# Shaping a minibinder against a Roseateles PEP-CTERM protein

Our target was a PEP-CTERM protein-sorting domain-containing protein from Roseateles. The site lay across a set of strands and their adjoining loops, where aromatic rings sat among asparagines and aspartates.

Here is the target sequence: MNRKSILALAALTLAGAAQAATYNFTGSFDTAPTATVLNGSFSFDDAVVSAGGFDGDFGLTSLSFSFQGQTYTLAQATDPYVKFEGGTLTGPNGRFATQGGGAVDLFSNFGASNFNYAINGIDQGGTLSISAVPEPESYALMLGGLGVVGFLARRRKLI

And here is the starting design, a helical minibinder of 88 residues: SEELEKILEEIKGAFNEKQVELIFDFLEVVEENIENISEEELKKRFNYYYHKVRLGSGDGNKLSEEEKELLKEFFKILLEMVKEEMAQ

Predicted structure:
């Protein structure tokens, strides 16, 4: 592998490193906390959140979840955002109309992340559990690639 | 406290009767459960009632930015007061 190919691969890896942060979340009704009924993910622009000091309401770049066999997306959300409080991610927010005249609300404030399903005048509250998605292997390869390029450059200079 | 009472009076002036009723229902729930509630459950109840007050405006998201900040500040002060009382 020649130096031009290594540099081209490193450049392509670096271009891919600007991906938004992504998180998974699951939800269970409080009456049945071991049964997952809601499953999804969201992402946001790390630079926007960082510029906002990791405190406040920030736009989502993606949001998707499944509930009762239906998939809901960011485009369907009313008032969608991610909440950060004092440097810590609290969770996703948004309101989604469901079939049958119901609604699913995601709301995350005061260090808690919850959802509610309202239908026929009845509310059923639940808890969201949020986990970070591990960085893609491309980030690991990019960091390793930069290290290899830097090592080879130093080695050539020293030799 | 005097700060909480002042903010509560601002809330009564800014919000409709249904929203104010939800706030007072929440205060009663907190008062009745403060000795037996975990911090995790307390945060969840704060989150739930804050959401309900916002949603119960009748028009979903018709609160002004000023009204949203007032409501948020009220809940933050209340949460800190309750956490201090629980630590005794």
């Amino acid at each position: 592998m020649n130096r031009k190919s290594i540099l081209a691969l490193a450049a392509l890896t670096l271009a891919g490193a600007a991906q938004a942060a992504t998180y998974n979340f699951t939800g269970s009704f409080d009456t049945a906390p071991t049964a997952t009924v809601l499953n999804g993910s969201f992402s946001f622009d790390d630079a926007v959140v960082s510029a906002g000091g990791f405190d406040g309401d920030f736009g989502l770049t993606s949001l998707s979840f499944s509930f009762q066999g239906q998939t809901y997306t960011l485009a369907q959300a009313t008032d969608p955002y991610v909440k950060f409080e004092g440097g810590t991610l609290t969770g996703p927010n948004g309101r989604f109309a469901t079939q049958g005249g119901g609604a699913v609300d995601l709301f995350s404030n005061f260090g808690a992340s919850n959802f509610n399903y309202a239908i026929n005048g009845i509310d059923q509250g639940g808890t969201l559990s949020i986990s970070a998605v591990p960085e893609p292997e491309s980030y690991a390869l990019m960091l390793g690639g930069l290290g290899v390029v830097g090592f080879l450059a130093r080695r050539r200079k020293l030799i | 406290s005097e700060e909480l009472e002042k903010i509560l009076e601002e809330i009564k002036g800014a919000f409709n009767e249904k929203q104010v009723e939800l706030i007072f229902d929440f205060l009663e729930v907190v008062e009745e459960n403060i000795e037996n509630i975990s911090e995790e459950e307390l945060k969840k109840r704060f989150n739930y009632y804050y959401h309900k007050v916002r949603l119960g405006s009748g028009d979903g998201n018709k609160l002004s930015e000023e009204e949203k900040e007032l409501l948020k500040e009220f809940f933050k002060i209340l949460l800190e007061m309750v956490k201090e009382e629980m630590a005794q």

Every complex we will discuss was modelled, and every binding outcome was predicted from those models rather than measured.

At the start, the binder met the target with helices 3 and 4. Binder residues F46, Y50, F75, K76 and L79 gathered around target F110, in a loop, while binder N47, Y48 and H51 lay against target F107, on a strand. Binder K44 and R54 formed salt bridges with target D30 and D79, respectively. A script then chose substitutions in the binder, and each candidate was compared with the best design so far, which I will call the parent sequence.

## 1. V53->A

We began with V53->A in helix 3, and by the model this candidate was far less likely to bind. Binder V53 had no lasting contact with the target, yet with alanine there the binder could not be placed reliably. The contacts did not explain this, although the valine may have supported the binder's own fold.

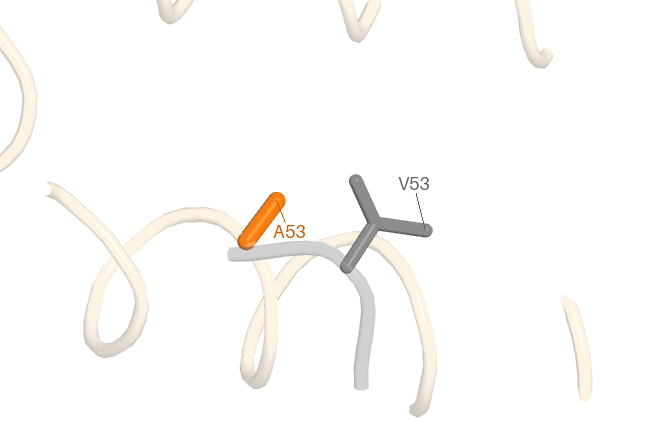
V53->A is overlaid on the parent's pose with no target residue near enough to draw, in a scheme where old side chains are gray, new ones orange and target residues blue. Throughout, dashed lines are the polar contacts of just the one model drawn; the text counts only contacts that most of the models share.

## 2. K72->V

The substitution K72->V, in helix 4, made predicted binding much less likely. Binder K72 had sat close to target K83, and like charges repel, so you might have expected a neutral residue to help. But the valine candidate had no dependable pose, which suggested that removing the charge was not enough.

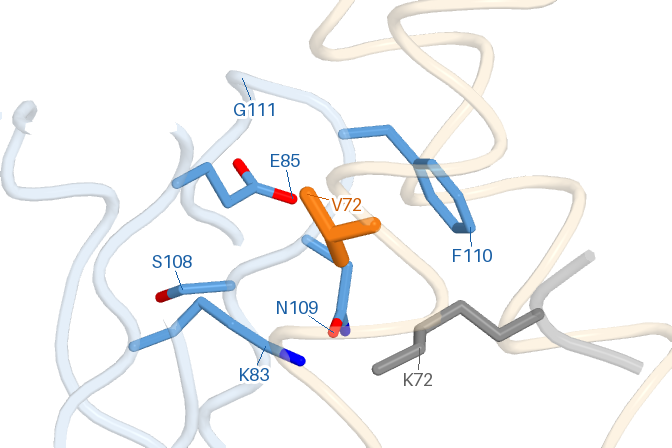
K72->V is superimposed on the parent's pose near target K83, E85 and F110.

## 3. N61->S, K72->E and K76->M

This candidate combined N61->S in a loop with K72->E and K76->M in helix 4, and the model found it far more likely to bind. It became the parent sequence.

Where binder K72 had faced a like charge, E72 rested against target F110. Binder N61 had grazed target T78 and K76 had leaned on F110, whereas neither S61 nor M76 held a steady contact. Binder K43 also lost its packing against target G111, and N47 against S108. Glutamate may have relieved the repulsion while keeping the position polar, but this candidate alone could not tell us which substitution mattered.

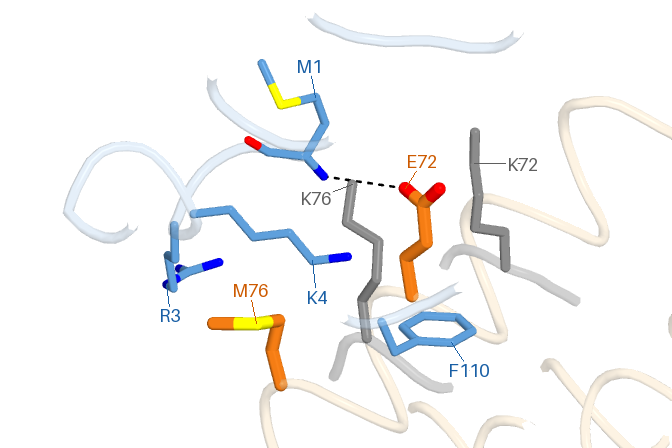
K72->E and K76->M appear with target M1, R3, K4 and F110.

## 4. F46->M, N47->L and H51->F

With F46->M, N47->L and H51->F, all in helix 3, the computed chance of binding fell sharply. In the parent sequence, binder F46 touched target F110, and H51 hydrogen-bonded to target D105. Binder N47 bonded to the target backbone at F107, N109 and A112, and also to the side chains of N109 and N114.

No reliable complex emerged. Leucine and phenylalanine side chains cannot make such bonds, so losing that polar network was a plausible cause.

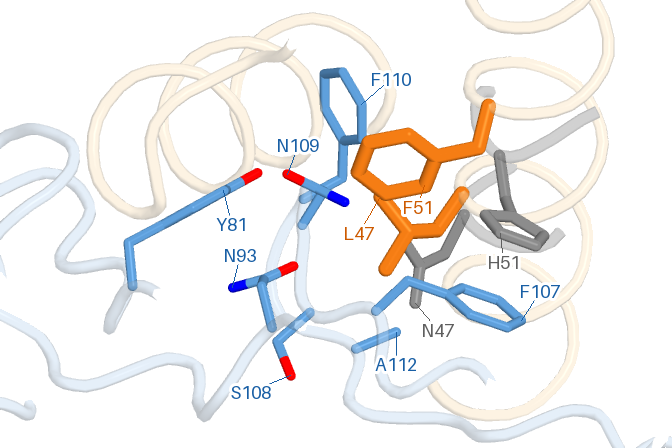
N47->L and H51->F are laid onto the parent's pose beside target F107, N109, F110 and A112.

## 5. E72->M

E72->M, in helix 4, left the binder far less likely to bind in the model. The glutamate had lain against target F110, while the methionine candidate found no convincing placement. Methionine often suits an aromatic neighbour, but both it and valine had now fared poorly here. I would infer that this position favored a polar residue, perhaps an acidic one given the nearby target K83.

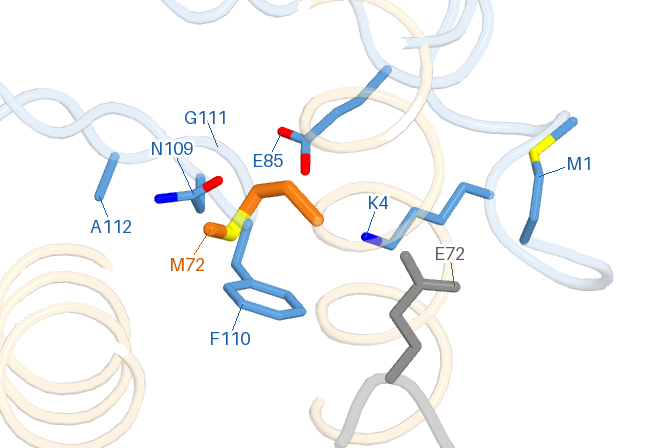
E72->M is shown on the parent's pose with target E85, N109, F110 and G111.

## 6. M76->K

M76->K restored the original lysine in helix 4, and the predicted likelihood of binding was about unchanged. Neither side chain kept a steady hold on the target in this setting, and the parent sequence retained M76. That suggested the gain in candidate 3 came from K72->E, N61->S or both.

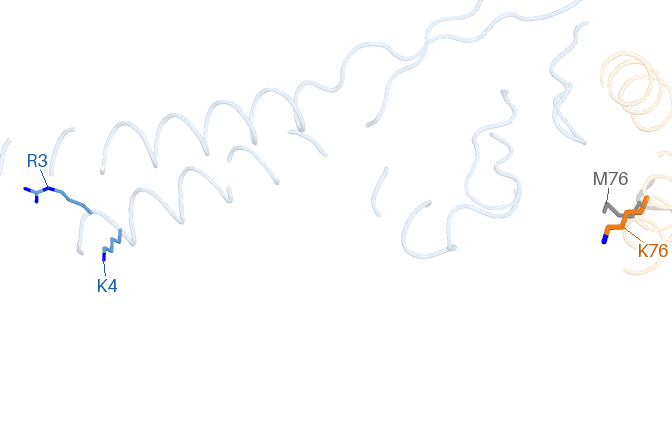
M76->K is drawn with target R3 and K4.

## 7. K43->M, K44->F and N47->Y

Next came K43->M, K44->F and N47->Y in helix 3, a candidate the model judged much less likely to bind. It adopted a different pose. Binder K43 had brushed target F110, G111 and A112, but M43 made no lasting contact. Binder K44 had a salt bridge to target D30 and a hydrogen bond to T127, whereas F44 lay against target F107, N114 and G125.

Binder Y47 touched target F110 and A112, with a backbone hydrogen bond to N109 in place of the asparagine's network. Apparently the new aromatic packing did not make up for the lost polar bonds.

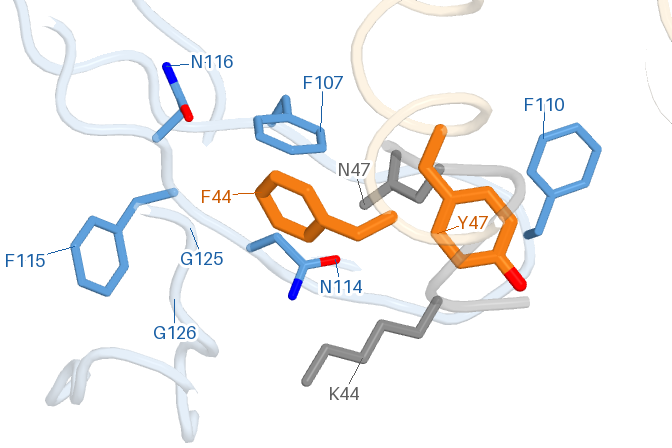
N47->Y and K44->F appear among target F107, F110, N114 and G125.

## 8. Y48->I, Y50->Q and E72->Y

Putting Y48->I and Y50->Q in helix 3 together with E72->Y in helix 4 greatly lowered the modelled likelihood of binding. Binder Y48 had rested on target F107, Y50 on N109 and F110, and E72 on F110. The new binder's position was uncertain. Losing the two rings, losing the acidic residue, or both could have been responsible.

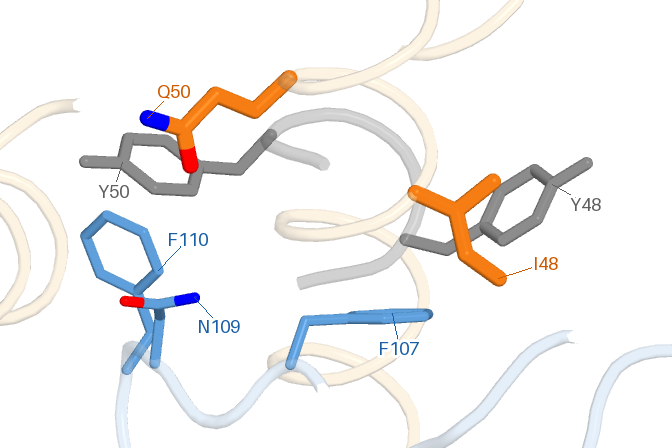
Y48->I and Y50->Q are overlaid on the parent's pose beside target F107, N109 and F110.

## 9. K43->R

With K43->R in helix 3, the candidate was more likely to bind, by the model. The lysine had only skimmed target F110, G111 and A112. Arginine packed against F110 and hydrogen-bonded to its backbone. Both residues are positive, so the benefit probably came from arginine's longer reach and its flat, hydrogen-bonding tip. We carried R43 forward in the new parent sequence.

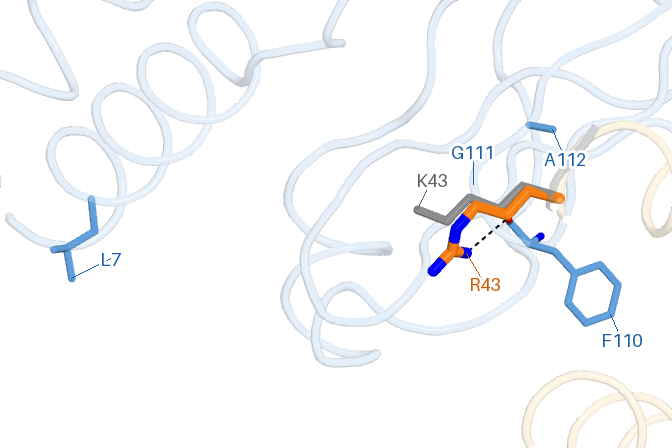
K43->R is shown with target L7, F110, G111 and A112.

## 10. H51->F

H51->F, on its own in helix 3, made binding far less likely in the prediction. Like histidine, phenylalanine lay against target D105 and F107, but it could not hydrogen-bond to D105. The pose shifted, binder K62 lost a salt bridge to target D79, and binder E72 came away from F110. It seemed that a ring at this position also needed a polar group to partner the aspartate.

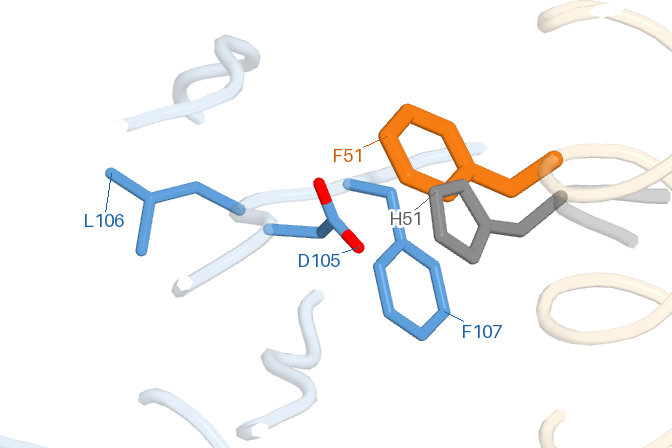
H51->F appears beside target D105, L106 and F107.

## 11. F26->V, F46->M and H51->F

Here F26->V in helix 2 joined F46->M and H51->F in helix 3, and the modelled prospect of binding dropped steeply. Binder F26 had no regular target contact, F46 had met target F110, and H51 had bonded to target D105. The candidate gave no trustworthy pose. Since H51->F had caused a large drop alone, we learned little about its companions.

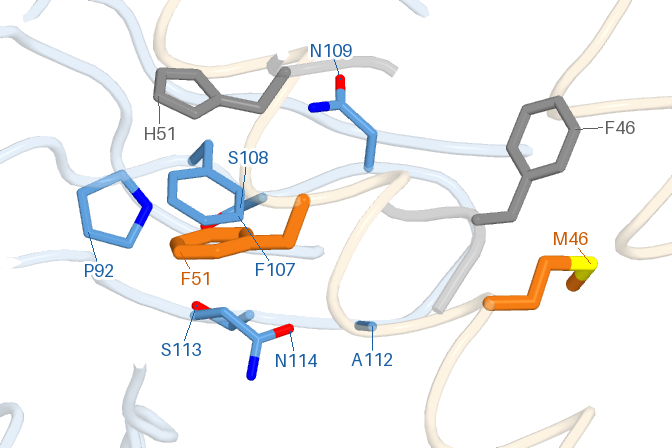
H51->F and F46->M are superimposed on the parent's pose near target F107, N109, A112 and N114.

## 12. L71->F

The candidate carrying L71->F in helix 4 was predicted to be much less likely to bind. Binder L71 had made only glancing contact with target F110, and with phenylalanine the complex was poorly defined. The bulkier ring may have crowded its neighbours, though the contacts did not establish a cause.

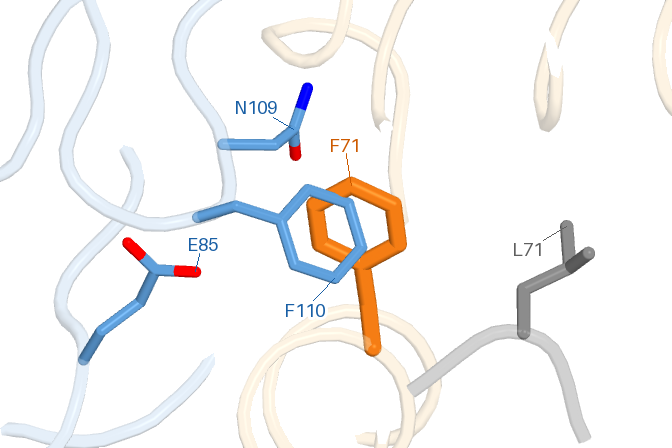
L71->F is placed on the parent's pose with target E85, N109 and F110.

## 13. F46->M

F46->M alone, in helix 3, left the candidate about as likely to bind as before, according to the model. Methionine took over the phenylalanine's packing against target F110, and binder N47 gained contact with target S108. This position apparently accepted a flexible hydrophobic side chain as readily as a ring. The parent sequence kept F46.

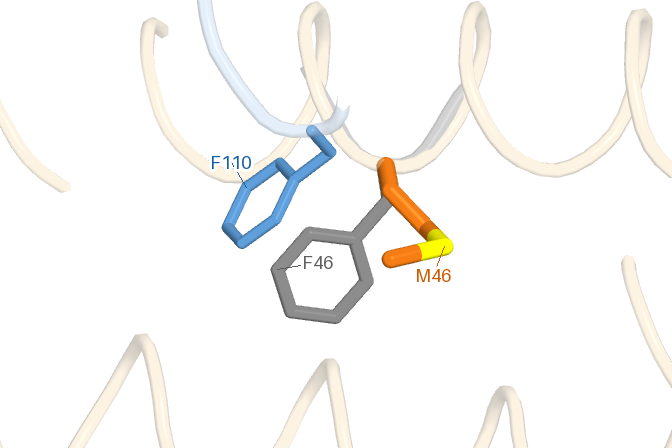
F46->M is drawn next to target F110.

## 14. H51->N, K68->R and F75->M

When H51->N in helix 3 was combined with K68->R and F75->M in helix 4, predicted binding became far less likely. Binder H51 had bonded to target D105 and touched F107, K68 had formed a salt bridge with target D57, and F75 had pressed against target F110.

Each substitution preserved some chemistry, whether polarity, charge or hydrophobicity, yet the model could not settle on a pose. Side-chain shape may have mattered too, but we could not say at which position.

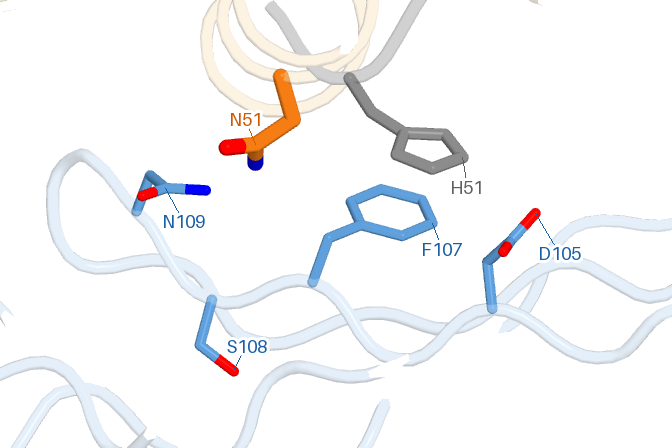
H51->N is overlaid on the parent's pose near target D105, F107, S108 and N109.

## 15. L55->W

L55->W, in helix 3, made little difference to the computed likelihood of binding. The leucine had lightly touched target R95 and D105, while tryptophan packed against target T78 and R95. There seemed to be room for a large ring but no clear reward for it, and L55 stayed in the parent sequence.

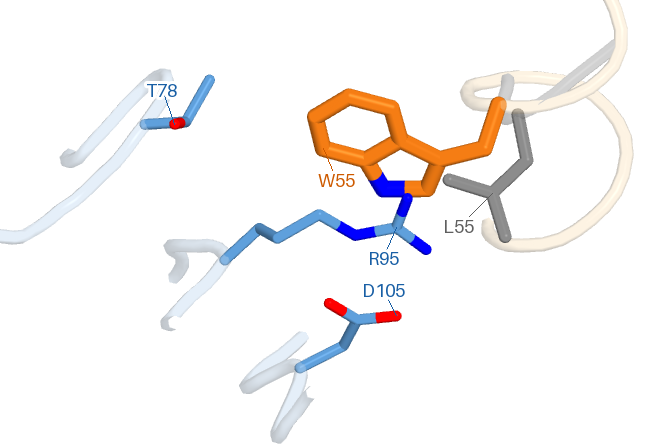
L55->W appears with target T78, R95 and D105.

## 16. N16->S, R43->K and V53->A

A candidate with N16->S in a loop, plus R43->K and V53->A in helix 3, was far less likely to bind by the model. Neither binder N16 nor V53 had a steady target contact, while R43 had held target F110 through packing and a bond to its backbone. No secure placement was found. Earlier candidates had favored arginine at 43 and valine at 53, so both losses probably contributed, and the effect of N16->S remained unknown.

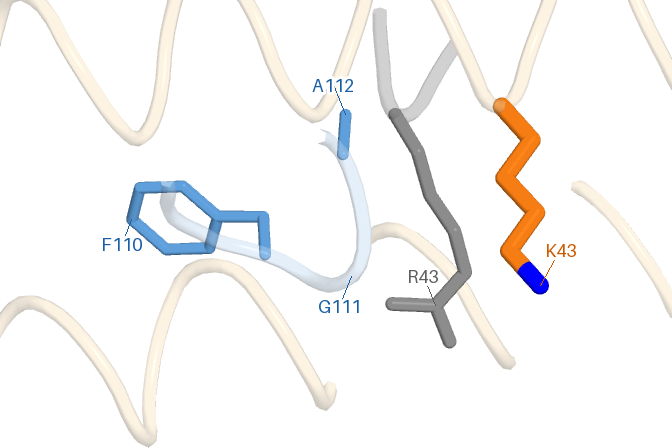
R43->K is laid onto the parent's pose beside target F110, G111 and A112.

## What this target wants from a binder

The best design was candidate 9, carrying K43->R, N61->S, K72->E and K76->M. The model placed its interface with confidence and found it far more likely to bind than the starting design.

Here is its sequence: SEELEKILEEIKGAFNEKQVELIFDFLEVVEENIENISEEELRKRFNYYYHKVRLGSGDGSKLSEEEKELLEEFFMILLEMVKEEMAQ

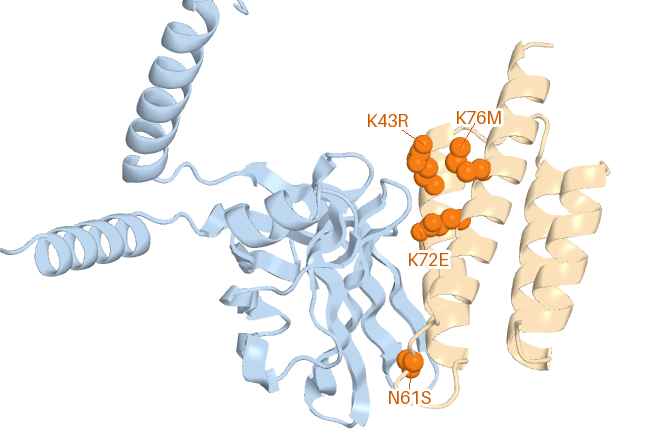
The whole final complex is shown with the target in pale blue, the binder in pale orange and the side chains that differ from the start as orange spheres.

The predictions favored a polar centre on helix 3, with binder N47 bonding to the target's backbone and asparagines, and H51 bonding to target D105. The case for H51 was more direct, because N47 was only ever changed alongside other residues.

Around that centre, they favored packing against the target's rings, with binder Y48 on F107 and binder F46, Y50 and F75 on F110. Methionine served about equally at 46. Arginine was preferred at 43, where it reached the F110 backbone, and glutamate at 72. Binder K44 paired with target D30, R54 and K62 with D79, and K68 with D57, although none of these salt bridges was tested alone. Positions 55 and 76 tolerated the alternatives tried.

The predictions argued against trading the central hydrogen bonds for hydrophobic bulk, putting valine or methionine at 72, or enlarging L71 to phenylalanine. They also disfavored trimming V53 to alanine, even though that residue had no steady contact with the target.